Antibody Fv variants against an orphan protein

The target, an orphan protein: MTTIKDQDHSKNQQLLRNIVLHAVDQANFTIKNLAKRPTVAMLMECENCLTDFMPVVQMIAVDHIEYAPVYDQMATALDAAQIHGEPVLIELN

The starting Fv, heavy chain (HC) and light chain (LC): VH: QVELVQSGAEVKKPGESLKISCKGSGYIFSFFWIGWVRQAPGKGLEWMGIIHPFFGQIRYSPSFQGQVTISADKSISTAYLQWSSLKASDTAMYYCAREARTPDSVYLYYWGQGTLVTVSS VL: DIALTQPASVSGSPGQSITISCTGTSSDVRGLDDVSWYQQHPGKAPKLMIYEVSKRSSGVSNRFSGSKSGNTASLTISGLQAEDEADYYCSSGDRSTVTFVFGGGTKLTVL

The predicted pose of the binder on its target:
Amino acid sequence: MTTIKDQDHSKNQQLLRNIVLHAVDQANFTIKNLAKRPTVAMLMECENCLTDFMPVVQMIAVDHIEYAPVYDQMATALDAAQIHGEPVLIELN
Amino acid sequence: QVELVQSGAEVKKPGESLKISCKGSGYIFSFFWIGWVRQAPGKGLEWMGIIHPFFGQIRYSPSFQGQVTISADKSISTAYLQWSSLKASDTAMYYCAREARTPDSVYLYYWGQGTLVTVSS
Amino acid sequence: DIALTQPASVSGSPGQSITISCTGTSSDVRGLDDVSWYQQHPGKAPKLMIYEVSKRSSGVSNRFSGSKSGNTASLTISGLQAEDEADYYCSSGDRSTVTFVFGGGTKLTVL
């Protein structure tokens, strides 16, 4: 009984990590594209991706503080792209 | 087109309460920290504190802890600075500013126009 | 607590270079790892000129440069122009706590 609950908890933690990893991978893809082709279109894709995934990561971070640094990096990457035109990659760990 | 628009100038007497506001537009308000900076007449800038509207986390400068209240209402994209009992020494210009970041730095990039608060008998 | 000391005023002639210093009042040089510089004209909000010690903010002229050595950060303005006459503030940021401190400010006069 306790072992079954421990396995379910581990599966839930892995699912949350996979969701955040997907958000990071998608954001980094758009950031790399912006770095290669610094156009208005690539900036807009980067902005849209970050703004689409940031609320998801924010909500996860409410109960899972280990993901707060990922949200911080996403906000940082958005500022860097919009203010300075600098590609800033996001790391999970 | 990020904009921070502050409430108008205030003339108050010592002991009165006051709440001034800063409305953000052109960005998603709940994503970013927004803070307050004081400038007494003829004096320098003083950082007062900052709030994250989504998480509700607040950081105060030690000089202003317990002297003011910082709050936000993310549903109307507005941050607030509030005094329960004004003093003549609270006479100053008050700026709101949104923090921005790089991996290794933090700074105040977007600024409101300022709200002049005058407290006199 | 940690404070940042700036000269009250500096002056220069058009076309010259000037340097504004920002010194930490303790031996803690880590407070100068994240120095920013702000320009403020009378009646206006401050404007970020330099961040992370030496990086120019978007749209800021390459006449403005920042550096540090030991416990002192510096803002250098080359090719001084009349419009550079303003107050200049350094600040120290703490990226981890989202807090920071301003220097006392320096009035630049262009003669």

The site is mostly helical. Target T51, M54, P55, Q58, M59 and V62 form a largely nonpolar patch facing CDR-H1 and CDR-H2. The stretch from target Y71 to D79 mixes packing surface with two acids, D72 and D79, while target I83, H84 and the loop residue V88 lie against CDR-H3. Binder residues carry an HC or LC prefix, and numbering is sequential along each chain rather than by an antibody scheme. All structures and effects of edits are inferred from computational prediction, not measured.

Each variant is built on the current lead and compared with it, beginning with the starting Fv.

1. HC H52S with HC F54R scores far below the current lead. HC H52 only grazes target Q58 and Y71, but HC F54, also in CDR-H2, rests against target Q58, M59 and V62. The variant cannot be placed reliably on the target. Replacing an aromatic ring with a charge beside methionine and valine is a plausible cause, although the two edits are not separated.

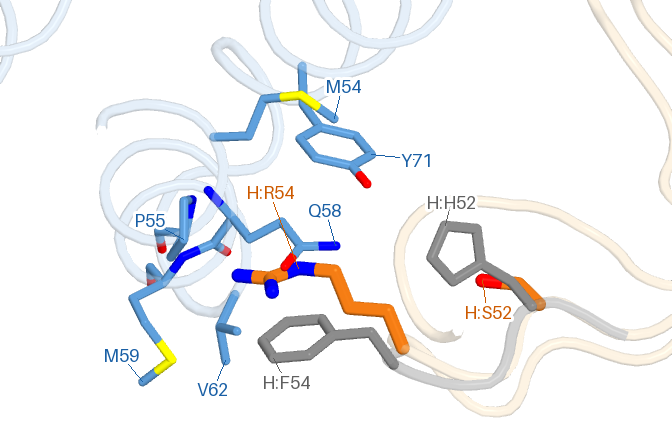
HC F54R and HC H52S overlaid on the earlier pose, with old side chains in gray, new ones in orange and target M54, P55, Q58, M59, V62 and Y71 in blue. In every panel, a dashed line is a polar contact in that particular model; the discussion ignores those that don't recur across predictions.

2. LC D34Y is predicted to be neutral. Neither aspartate nor tyrosine makes a lasting target contact from this CDR-L1 position, which probably explains why so large a change in chemistry matters so little. The current lead keeps the aspartate.

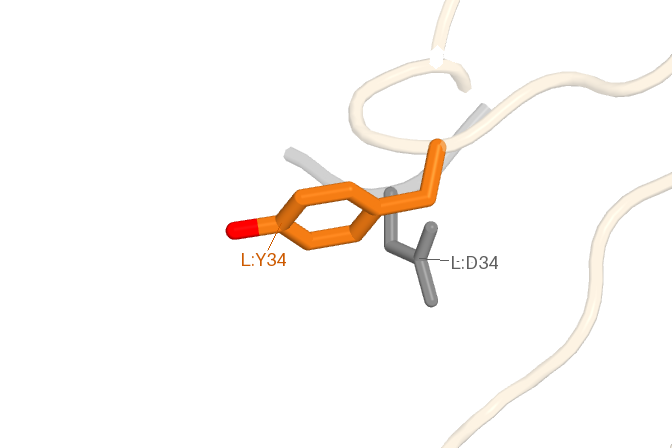
LC D34Y, with no target residue near enough to be drawn.

3. HC I28Q plus HC P103L is predicted to diminish binding sharply. In the current lead, HC I28 in CDR-H1 lies against target T51, and HC P103 in CDR-H3 sits on target T76 and V88. No dependable binding mode emerges for the variant. Leucine is still nonpolar but lacks the ring that restricts proline's backbone, so loop shape may be involved, though this pair alone cannot assign blame.

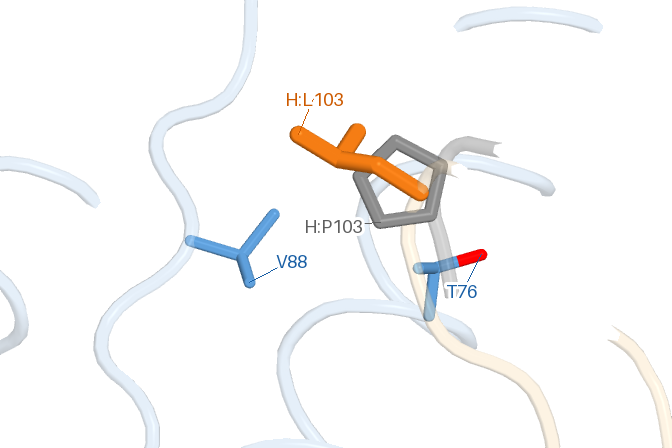
HC P103L beside target T76 and V88.

4. With HC P103S alone, predicted affinity is much lower. The complex becomes uncertain, and this time a single edit is responsible. Serine is more flexible than proline and offers less nonpolar surface to target T76 and V88, so the cost could come from loop geometry, packing or both.

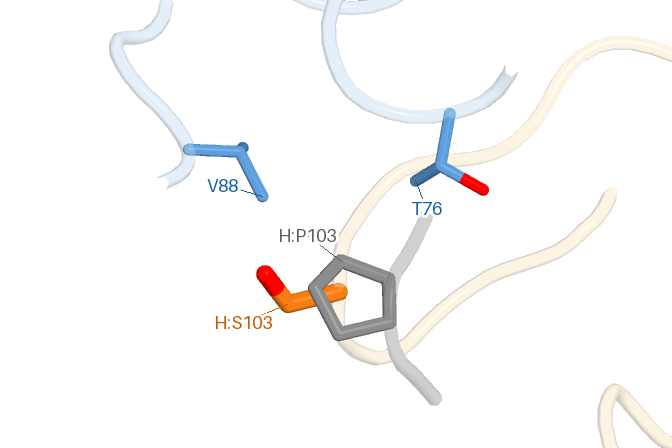
HC P103S beside target T76 and V88.

5. The combination of HC T102Y, LC Y51N and LC S58I scores below the current lead. Beforehand, the framework residue LC Y51 leans on target H84, while HC T102 just brushes target T76 and LC S58 skims target I83 and H84. The new contacts cannot be read with confidence. Losing the ring against the histidine may hurt, but so may the extra bulk at either of the other positions.

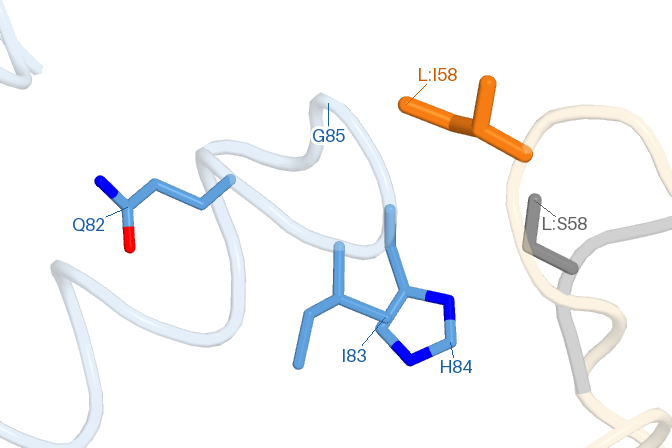
LC S58I near target Q82, I83, H84 and G85.

6. HC S30T with LC S57L is predicted to boost binding. HC T30 keeps the backbone hydrogen bond to target Q58 that serine made. In CDR-L2, LC S57 had only a glancing contact with target H84, and leucine lightly reaches target I83 as well. Nearby, LC Y51 gains a hydrogen bond to target H84. That edge of the interface may be better seated, but neither edit can take the credit alone. Both are carried into the new lead.

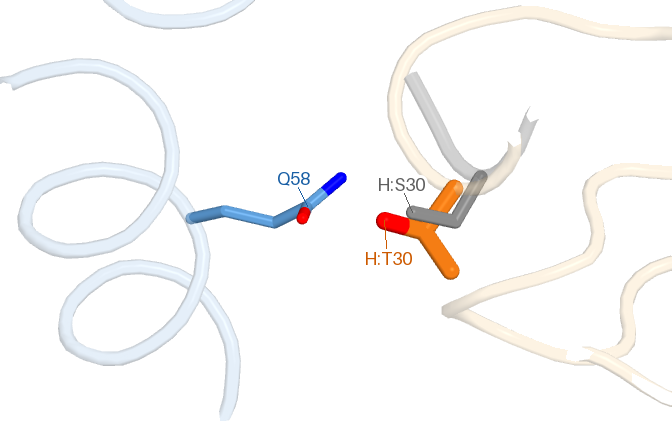
HC S30T beside target Q58.

7. Together, HC F32V, HC F54Y and HC P103V are predicted to destabilize the complex severely. All three alter packing residues: HC F32 covers target A75, L78 and D79, HC F54 covers target Q58, M59 and V62, and HC P103 meets target T76 and V88. The variant has no well-defined pose. A smaller side chain at HC 32, an added hydroxyl at HC 54 and the loss of proline could each contribute.

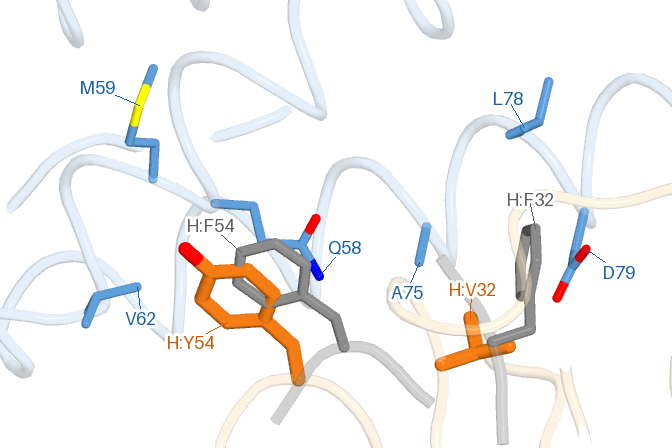
HC F54Y and HC F32V with target Q58, M59, V62, A75, L78 and D79.

8. HC T102I is predicted to be deleterious. The CDR-H3 threonine only skirts target T76 and H84, whereas isoleucine settles against target A80. Elsewhere, HC F31 gains contact with target Q58 and loses it with target T51. The contacts do not clearly explain the drop, but they show that a local gain in packing can come with shifts across the interface. Threonine stays.

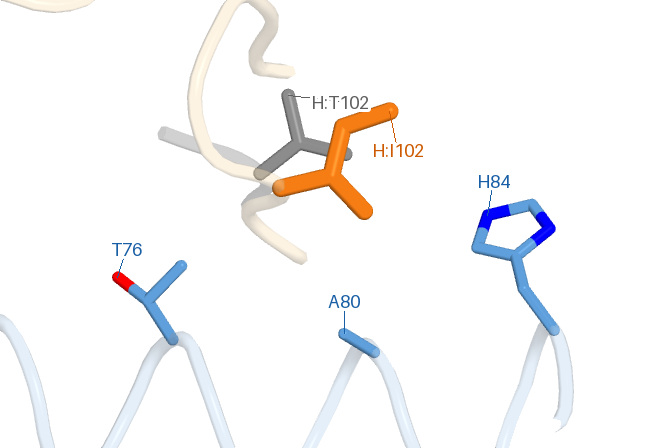
HC T102I with target T76, A80 and H84.

9. HC I28Q, HC P103R and LC G31R together score above the current lead. HC Q28 lies against target T51 as isoleucine did. HC R103 trades proline's packing on target T76 and V88 for a salt bridge to target E91, and HC F31 picks up target L78. LC 31, in CDR-L1, has no stable target contact before or after. The salt bridge is the most visible change, but that does not show it causes the gain. All three edits are carried forward.

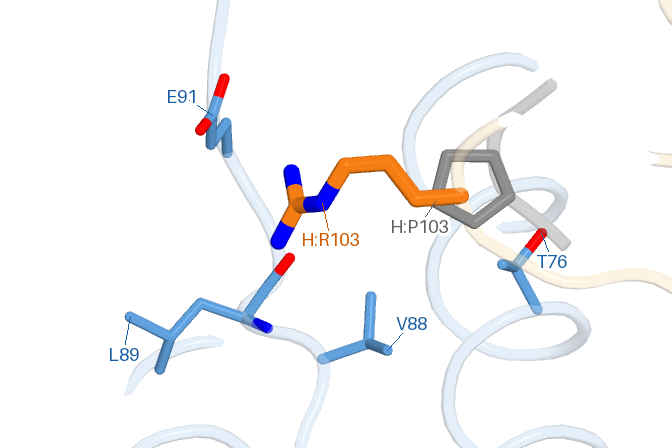
HC P103R with target T76, V88, L89 and E91.

10. For HC F32A with LC R95G, predicted affinity is far lower. Alanine removes the ring that covers target A75, L78 and D79. Glycine removes the CDR-L3 side chain that forms a salt bridge with target D72 and a hydrogen bond with target T76. The Fv no longer docks convincingly, and either loss, or both, could be the reason.

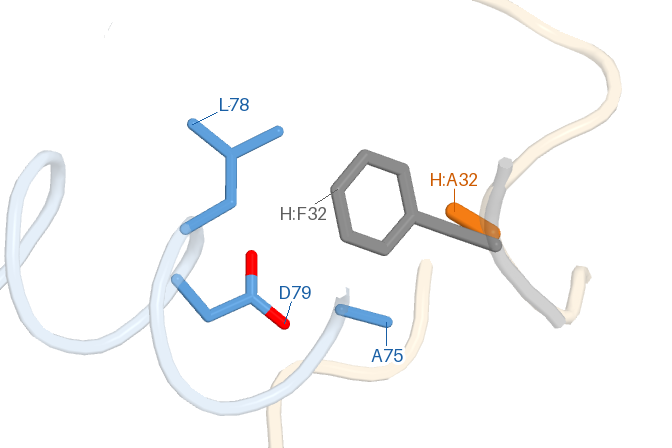
HC F32A overlaid on the earlier pose, with target A75, L78 and D79.

11. The reversion HC R103P is predicted to be beneficial. The salt bridge to target E91 disappears, and packing on target T76 and V88 returns. A compact, rigid residue apparently suits this spot better than a long charged one. This also implies that variant 9 owed its gain to HC I28Q, LC G31R or both, with HC R103 merely tolerated. The new lead has proline again and keeps those two edits.

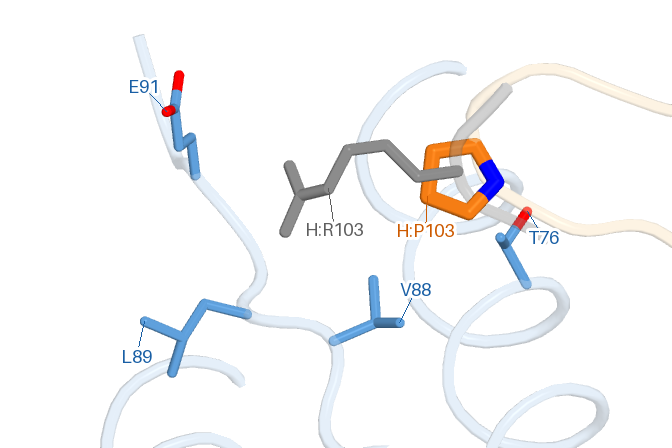
HC R103P with target T76, V88, L89 and E91.

12. HC F32Y is predicted to diminish binding. Tyrosine still lies against target A75 and D79, and adds hydrogen bonds to the A75 backbone and to D79, but the contact with target L78 is gone. HC T102 also gains packing on target H84, while HC F55 loses target A61. The new hydrogen bonds may not repay the lost nonpolar contact and the cost of stripping water from a hydroxyl. Phenylalanine is retained.

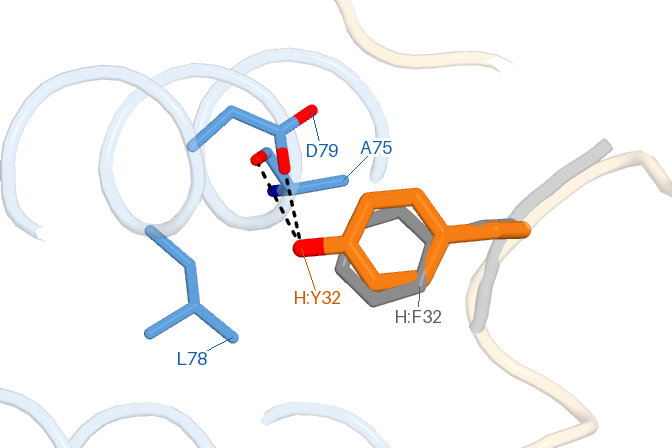
HC F32Y against target A75, L78 and D79.

13. A variant with HC R98K, HC Y110F and LC R95N scores far below the current lead. Lysine at HC 98 preserves the salt bridge to target D79, and HC 110 gives up only a marginal contact with target I83. LC N95, however, loses both the salt bridge to target D72 and the hydrogen bond to target T76. HC E99 no longer sits close to the like-charged target D79, but any relief is evidently too small. The short, neutral asparagine is the likeliest culprit, although it is not tested alone.

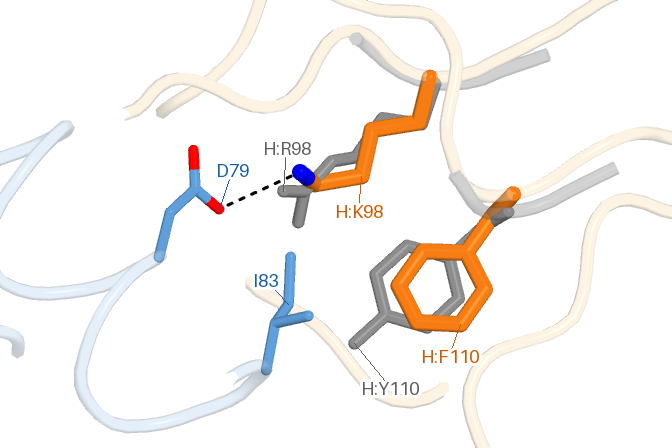
HC R98K and HC Y110F with target D79 and I83.

14. HC R101I is predicted to be strongly deleterious. This CDR-H3 arginine pairs with target D72, lies along target T76 and makes a backbone hydrogen bond to target D79. With isoleucine, the arrangement of the complex is unresolved. A branched hydrocarbon has neither the reach nor the charge to pair with aspartate, which probably accounts for the result.

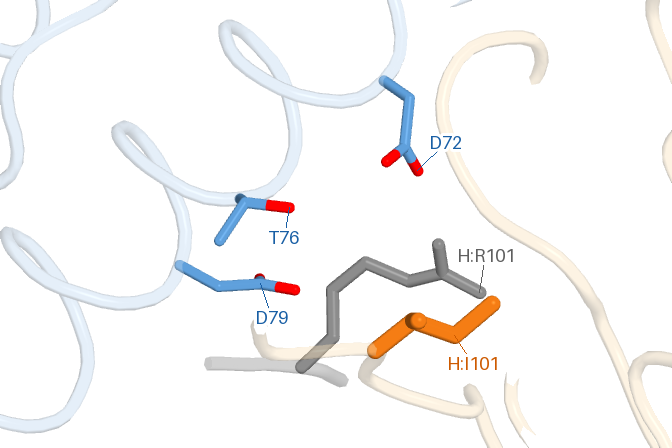
HC R101I overlaid on the earlier pose, with target D72, T76 and D79.

15. Combining HC F31E, HC Y107E and HC Y109S is predicted to destabilize the complex greatly. In the current lead, HC F31 spans target T51, M54, P55 and L78, with a backbone hydrogen bond to target Y71. HC Y107 hydrogen bonds to target H84, and HC Y109 rests on target I83. The variant yields no trustworthy pose. It strips out aromatic rings and adds negative charge facing an already acidic site, and these effects cannot be disentangled.

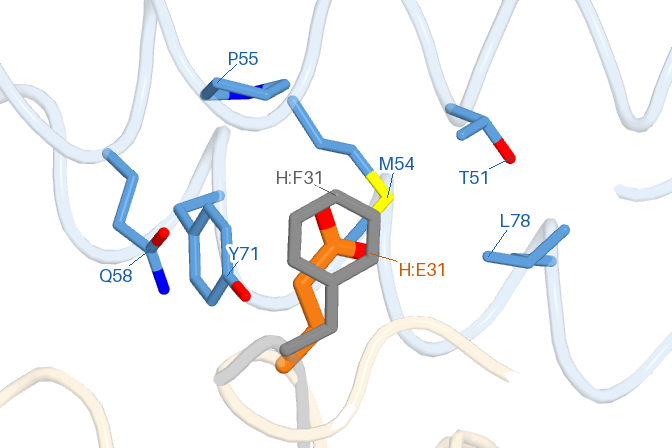
HC F31E overlaid on the earlier pose, with target T51, M54, P55, Q58, Y71 and L78.

The best design overall is variant 11, which differs from the start by HC I28Q, HC S30T, LC G31R and LC S57L. It scores far above the starting Fv, and its interface is predicted with confidence.

Its sequence: VH: QVELVQSGAEVKKPGESLKISCKGSGYQFTFFWIGWVRQAPGKGLEWMGIIHPFFGQIRYSPSFQGQVTISADKSISTAYLQWSSLKASDTAMYYCAREARTPDSVYLYYWGQGTLVTVSS VL: DIALTQPASVSGSPGQSITISCTGTSSDVRRLDDVSWYQQHPGKAPKLMIYEVSKRLSGVSNRFSGSKSGNTASLTISGLQAEDEADYYCSSGDRSTVTFVFGGGTKLTVL

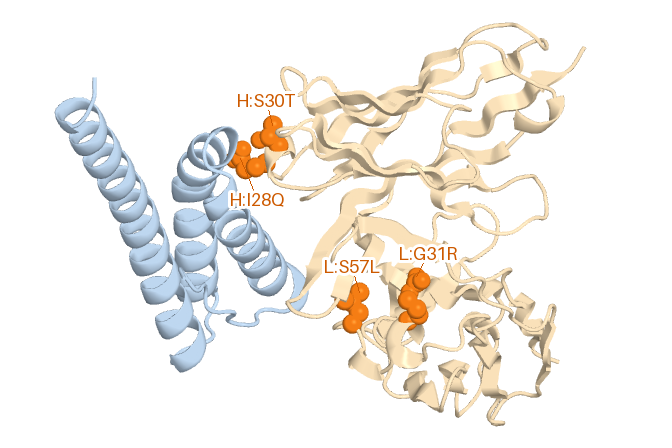
The whole final complex, with the target in pale blue, the binder in pale orange and side chains that differ from the start as orange spheres.

Against this target, the predictions favor aromatic packing on the helices combined with positive charge at the aspartates. HC F31, F32, F54 and F55 cover the surface from target T51 to D79, and at HC 32 phenylalanine is preferred even to tyrosine. HC R101 and LC R95 pair with target D72, and HC R98 pairs with target D79. Of these arginines, HC R101 has the most direct support. Proline is the preferred residue among those tried at HC 103, against target T76 and V88. Tyrosines at HC 107, HC 109 and LC 51 hold the edge at target I83 and H84, though they are only changed in groups.

The predicted gains come from paired edits around the rim that leave this core intact. The predictions argue against shrinking or charging the aromatic residues, removing the arginines that face target D72, replacing HC P103 or enlarging HC T102. An extra hydrogen bond or salt bridge is not enough reason to keep an edit here if it displaces existing packing.